Side-chain swaps in a nanobody designed against a DUF2794 protein

The target is a DUF2794 domain-containing protein from Alphaproteobacteria, possibly a single domain of it: MSVKLKSEFSSFQRLELHMIQSVYGRGVAAGIWKDYAIDIGQAVAVFSIYRNASEVPVYQVIKDPKLRNKQGQYRVVTQTGQILKRGDDLKQVLKSLDKFQTHLSVV

The starting binder is a nanobody, numbered sequentially along its chain: QVQLVESGGGLVQAGGSLRLSCAASGFTFSANAVAWYRQAPGKEREWVAAIMLVGNAAKYADSVKGRFTISRDNAKNTVYLQMNSLKPEDTAVYYCYVDYDGEYWGQGTQVTVSA

Computed backbone of the complex, before any changes:
Amino acid sequence: MSVKLKSEFSSFQRLELHMIQSVYGRGVAAGIWKDYAIDIGQAVAVFSIYRNASEVPVYQVIKDPKLRNKQGQYRVVTQTGQILKRGDDLKQVLKSLDKFQTHLSVV
Amino acid sequence: QVQLVESGGGLVQAGGSLRLSCAASGFTFSANAVAWYRQAPGKEREWVAAIMLVGNAAKYADSVKGRFTISRDNAKNTVYLQMNSLKPEDTAVYYCYVDYDGEYWGQGTQVTVSA
Repeated sequence: MSVKLKSEFSSFQRLELHMIQSVYGRGVAAGIWKDYAIDIGQAVAVFSIYRNASEVPVYQVIKDPKLRNKQGQYRVVTQTGQILKRGDDLKQVLKSLDKFQTHLSVV
Repeated sequence: QVQLVESGGGLVQAGGSLRLSCAASGFTFSANAVAWYRQAPGKEREWVAAIMLVGNAAKYADSVKGRFTISRDNAKNTVYLQMNSLKPEDTAVYYCYVDYDGEYWGQGTQVTVSA
């Protein structure tokens, strides 16, 4: 029997996914990465970002609802397992990925 | 309670092998990346290897590529570090690391590689 005790989702909401895909799409346009995958797990949802030639994700955006109002339900993880940014504000967390656009900008 | 317990360290001659284990409890092991760090006397702790939470993809520091292999057994909640072709430079305390609802470190296991 499924109970309401989860109160959190292990999947990305539509608005969350839109924000992640917008950042992802800018990186594709800038030639920084090429592919993505979304995994819906028992405890977390993961958006994995892949460089063109690599099988190892260069970044993972993780939603863990259990950490909401604690250390933060969103985080960006690197290939070393380190967290670039975490928090409850997805837009702020995703800024850690946006800094790649500046070195490819002609402006 | 999140707990990480390393084991498998010891004394080994250069060229030898050791396998380290990190037994994990108190969190959803399969949903978290796990890393190994090491700290030699008088040096800063340095990253060695990590295994991602999806696809079991692994990444290594340049100094250990081709010699060390990280793996995980989700059924046993355990991460392994197979260390081959050991060098005296690999002498250090090896730590297991996870960031789940905070950063967690194991107690460390000593690896000593004699010339």

Every structure and outcome here is a computational prediction, and no binding has been measured.

The first design is Ala31Val + Val54Gly. Ala31 in the binder's CDR1 rests against the target's Val44, and Val54 in CDR2 against its Asp39 and Val46. The pair scores far above the start and becomes the running best. Val31 keeps the Val44 contact and adds a backbone hydrogen bond to the target's Arg75, while Gly54 makes no lasting contact. The binder's Tyr100 now engages the target's Asp64 and Arg75, and its Met52 reaches Thr78. Trimming CDR2 may let the nanobody settle closer, though neither swap can be credited alone.

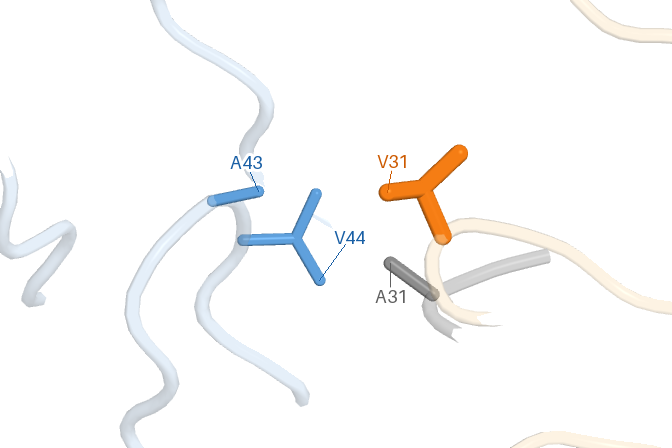
Ala31Val beside the target's Ala43 and Val44, with the old side chain gray, the new one orange and target residues blue. Here and below, any dashes link polar atoms that lie close in one sampled model; only those that persist from model to model count as bonds in the text.

Gly102Ser alters a CDR3 residue that only grazes the target's Arg86. This design scores above the running best and replaces it. Serine touches Arg86 just as lightly, so the contacts do not explain the gain; a less flexible loop is one possibility.

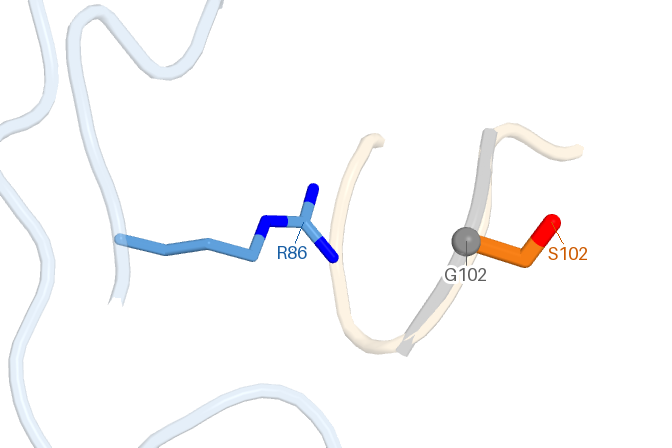
Gly102Ser near the target's Arg86.

Asp99Leu + Tyr100Asn changes two neighbors in CDR3. Asp99 lies against the target's Ile83 and forms a salt bridge with Arg86. Tyr100 hydrogen-bonds to the target's Asp64, packs against Leu67 and Arg75, and bonds to Arg86 through its backbone. The result scores far below the running best, with no reliable binding pose. Losing both a charge pair and a broad aromatic surface probably leaves the loop without an anchor.

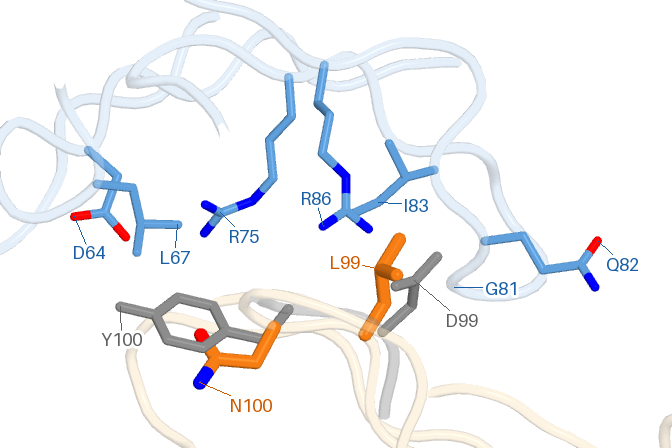
Asp99Leu + Tyr100Asn laid onto the earlier pose, among target residues including Asp64, Arg75 and Arg86.

Ala58Gly removes a CDR2 methyl group at a position that brushes the target's Val56. It scores level with the running best and is not kept. The faint contact persists, suggesting that the methyl contributes little.

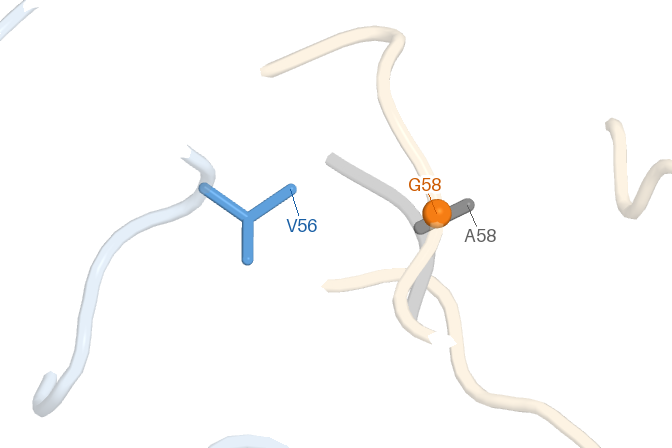
Ala58Gly near the target's Val56.

Met52Ser shortens a CDR2 side chain nestled among the target's Pro57, Gln60, Val77, Thr78 and Gln79. The design scores far below the running best, and the model cannot place it with confidence. Methionine is long, flexible and nonpolar, well suited to an uneven surface, and a small polar serine presumably leaves that space unfilled.

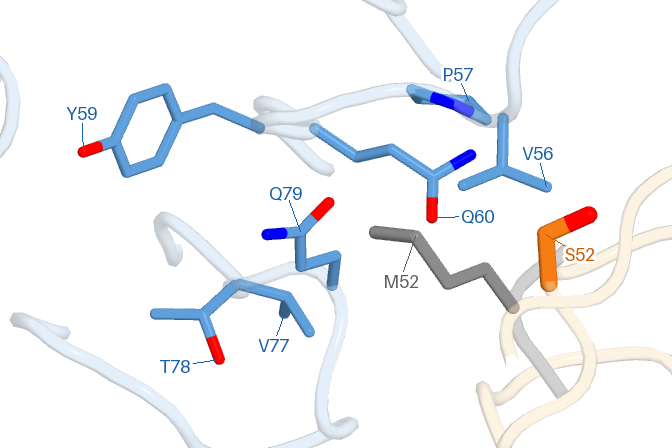
Met52Ser among target residues including Pro57, Gln60, Val77 and Gln79.

Gly54Val + Asp99Asn restores the original valine where glycine has no steady partner, and neutralizes the aspartate paired with the target's Arg86. Together they score below the running best. Val54 again meets the target's Asp39 and Val46, and Asn99 still lies against Ile83, but the salt bridge is gone. Either the missing charge or the restored bulk could be responsible.

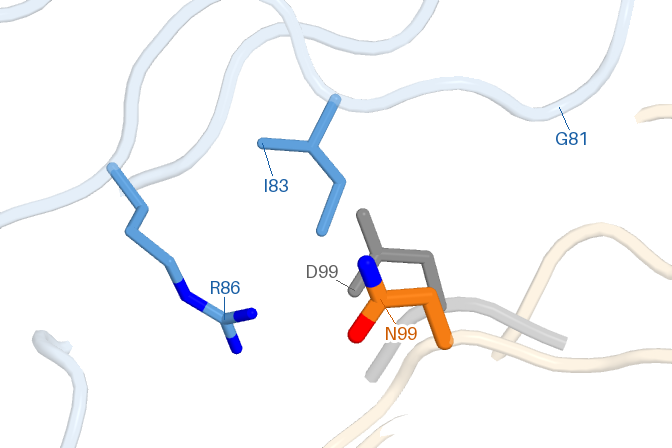
Asp99Asn with the target's Gly81, Ile83 and Arg86.

Tyr100Arg + Asp101Ser replaces the CDR3 tyrosine that spans the target's Asp64, Leu67 and Arg75, along with the aspartate resting on its Gln71. This scores far below the running best, and no dependable pose emerges. Arginine could in principle pair with Asp64, but it lacks the ring and would bring positive charge near Arg75. The second swap may also contribute.

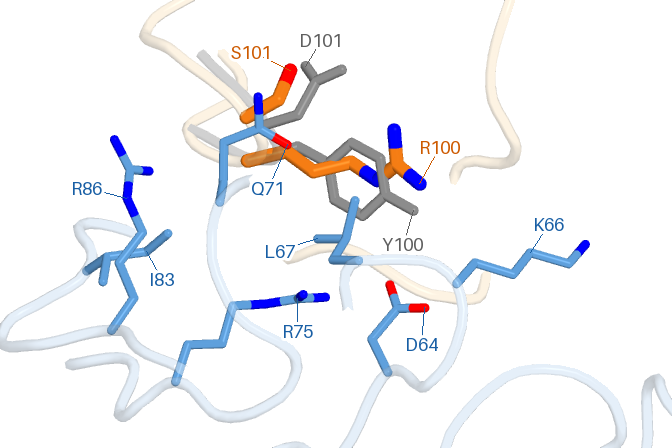
Tyr100Arg + Asp101Ser with target residues including Asp64, Leu67, Gln71 and Arg75.

Asp99Trp changes only the binder residue that contacts the target's Ile83 and Arg86. The design scores far below the running best and has no convincing placement on the target. Tryptophan cannot supply the salt bridge, and its large ring probably crowds the site.

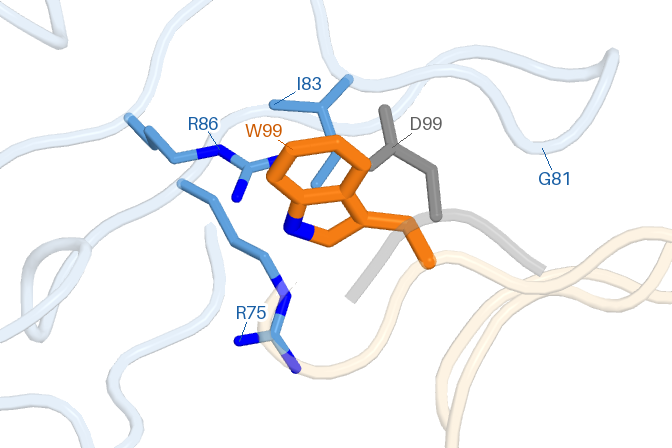
Asp99Trp laid onto the earlier pose, with the target's Arg75, Gly81, Ile83 and Arg86.

Leu53Phe + Ala58Thr enlarges two CDR2 residues. Leu53 packs against the target's Val46 and makes a backbone hydrogen bond to Gln60, while Ala58 skims Val56. The combination scores below the running best. Phe53 keeps those contacts and extends to the target's Asp39 and Val44, and Thr58 remains peripheral, but the binder's Met52 loses the target's Thr78. The added bulk may shift the loop, so that wider contact comes at the expense of fit.

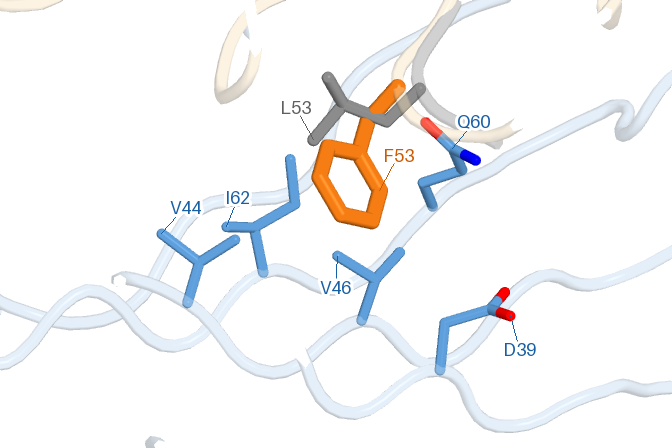
Leu53Phe with the target's Asp39, Val44, Val46, Gln60 and Ile62.

Ala58Leu, on its own, puts a larger nonpolar group at the same marginal contact with the target's Val56. It scores below the running best. Leucine engages Val56 no more closely, although the binder's Ala57 now meets the target's Pro57. The contacts offer no clear cause, but position 58 seems to prefer a small residue.

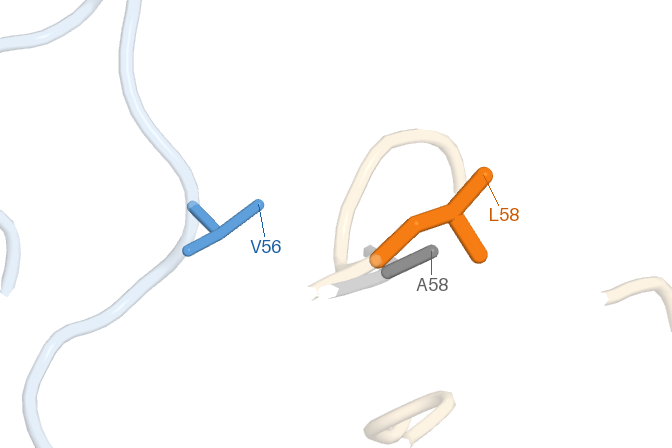
Ala58Leu near the target's Val56.

Tyr97Lys replaces a CDR3 ring in slight contact with the target's Gly81 and Gln82. Here the design scores far below the running best. Lys97 finds no stable partner, and three other interactions disappear: the binder's Tyr37, Asp99 and Tyr100 lose their polar links to the target's Gln82, Arg86 and Asp64, respectively. Tyr97 therefore appears to support its neighbors, a role that its own sparse contacts conceal.

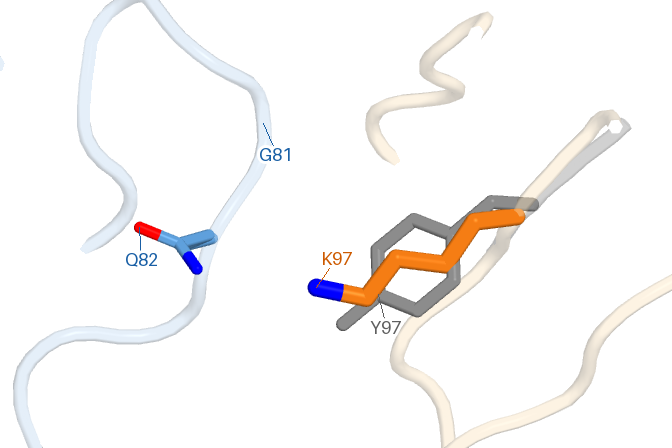
Tyr97Lys with the target's Gly81 and Gln82.

Val31Ala + Ala33Ser acts on CDR1, where Val31 contacts the target's Val44 and Arg75, and Ala33 sits against its Gly81. The pair scores below the running best. Ala31 retains both interactions, but Ser33 only skirts the target's Gln60, Val77 and Gly81, and the binder's Tyr100 loses its hold on Asp64 and Arg75. A hydroxyl may fit poorly at position 33, though this design does not separate the swaps.

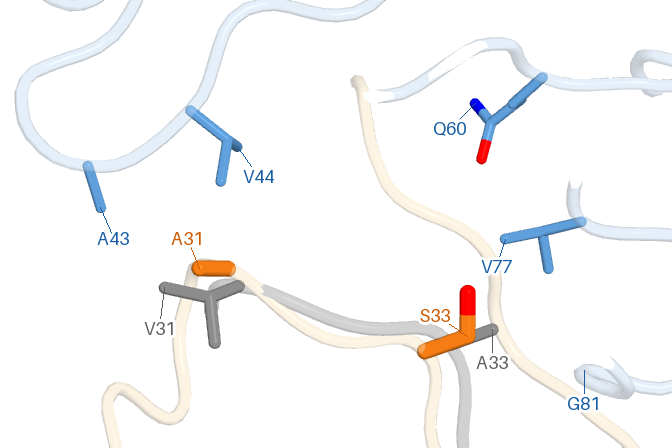
Val31Ala + Ala33Ser with target residues including Val44, Gln60, Val77 and Gly81.

Lys59His + Asp99Lys changes a CDR2 lysine lying along the target's Gln79 and reverses the charge facing its Arg86. This design scores below the running best. His59 keeps Gln79, adds the target's Val56 and hydrogen-bonds to the backbone of Pro57. Lys99 still reaches Ile83 but places a positive charge close to Arg86. Repulsion in place of a salt bridge plausibly outweighs whatever the histidine offers.

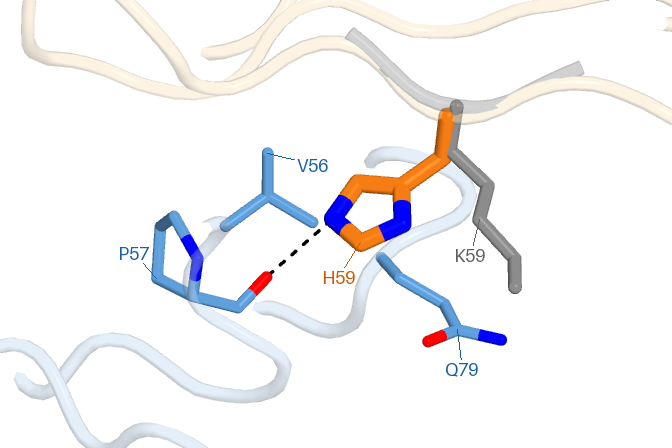
Lys59His with the target's Val56, Pro57 and Gln79.

Asn32Ala removes a CDR1 amide that hydrogen-bonds to the target's Arg75. The design scores above the running best and takes its place. Ala32 hardly reaches Arg75, but the binder's Leu53 gains packing against the target's Ile62, and its Tyr100 against Asp64. The hydrogen bond is apparently worth less than the closer fit that a smaller residue may allow.

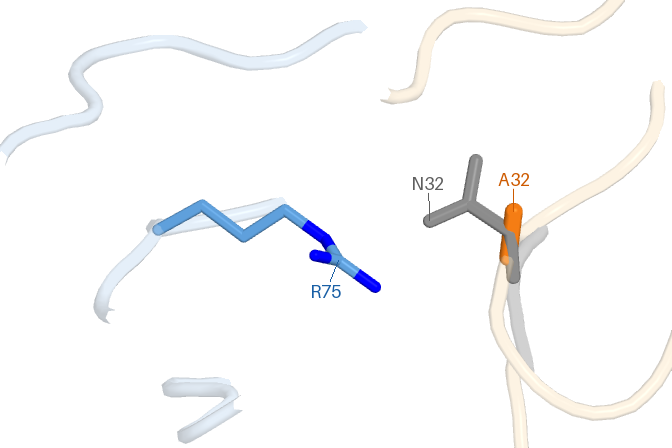
Asn32Ala beside the target's Arg75.

Ala57Ser + Tyr100Thr swaps a CDR2 alanine touching the target's Pro57 and the tyrosine contacting its Asp64, Leu67, Arg75 and Arg86. It scores far below the running best, without a trustworthy pose. Threonine has a hydroxyl but lacks tyrosine's reach and flat face. All three replacements of Tyr100 abolish a confident pose, which implicates the tyrosine, although each comes with another swap.

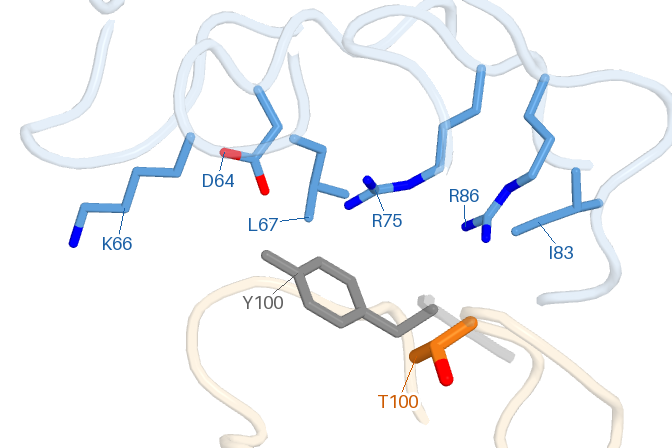
Tyr100Thr with target residues including Asp64, Leu67, Arg75 and Arg86.

Val31Ala + Ala58Gly shrinks the binder residue contacting the target's Val44 and Arg75 and the one grazing its Val56. The pair scores above the running best and is carried forward. Both positions keep their contacts, while the binder's Thr28 gains a hydrogen bond to the target's Lys66 and its Asp101 packs against Leu67. Neither swap comes with a gain when tried earlier, so the benefit may depend on their combination or on Ala32. Valine at position 31 is evidently dispensable here.

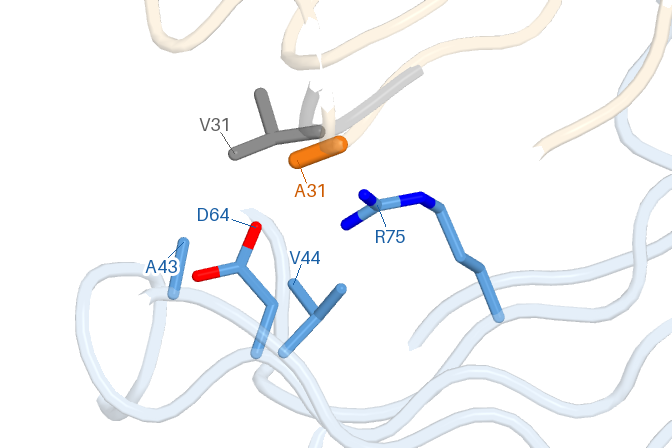
Val31Ala with the target's Ala43, Val44, Asp64 and Arg75.

This design is the best overall. It scores far above the start, has a confidently predicted interface, and differs from it by Asn32Ala + Val54Gly + Ala58Gly + Gly102Ser.

Its sequence is: QVQLVESGGGLVQAGGSLRLSCAASGFTFSAAAVAWYRQAPGKEREWVAAIMLGGNAGKYADSVKGRFTISRDNAKNTVYLQMNSLKPEDTAVYYCYVDYDSEYWGQGTQVTVSA

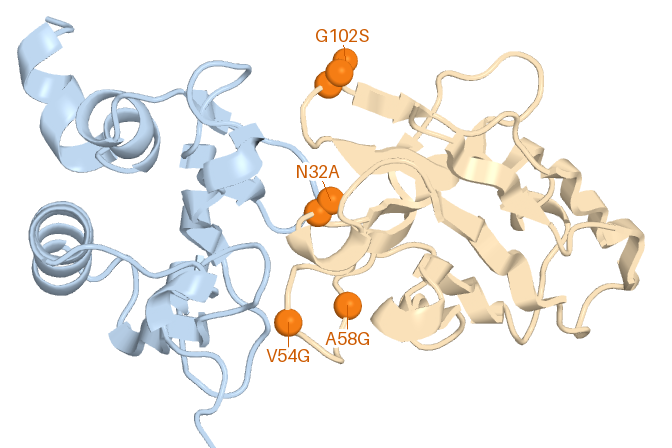
The final complex, with the target pale blue, the binder pale orange and the side chains that differ from the start as orange spheres.

The predictions favor a binder anchored through CDR2 and CDR3. Position 52 needs a long nonpolar side chain such as methionine to fill the surface around the target's Gln60 and Val77 to Gln79. Position 99 prefers an aspartate opposite the target's Arg86, and position 100 a tyrosine that can hydrogen-bond to Asp64 while packing against Leu67 and Arg75, with the binder's Tyr97 apparently supporting both. The framework residues Tyr37, Trp47 and Ala50 hold the target's loop at Thr80 and Gln82 in the model, but their replacement is untested.

Around these anchors, the predictions favor small residues: alanine at binder positions 31 to 33, glycine at 54 and 58, and serine at 102. They disfavor bulk at 58 and possibly 53, a neutral or positive residue at 99, and loss of the methionine or either of these CDR3 tyrosines. On this target, an extra contact seems useful only if the anchors keep their fit.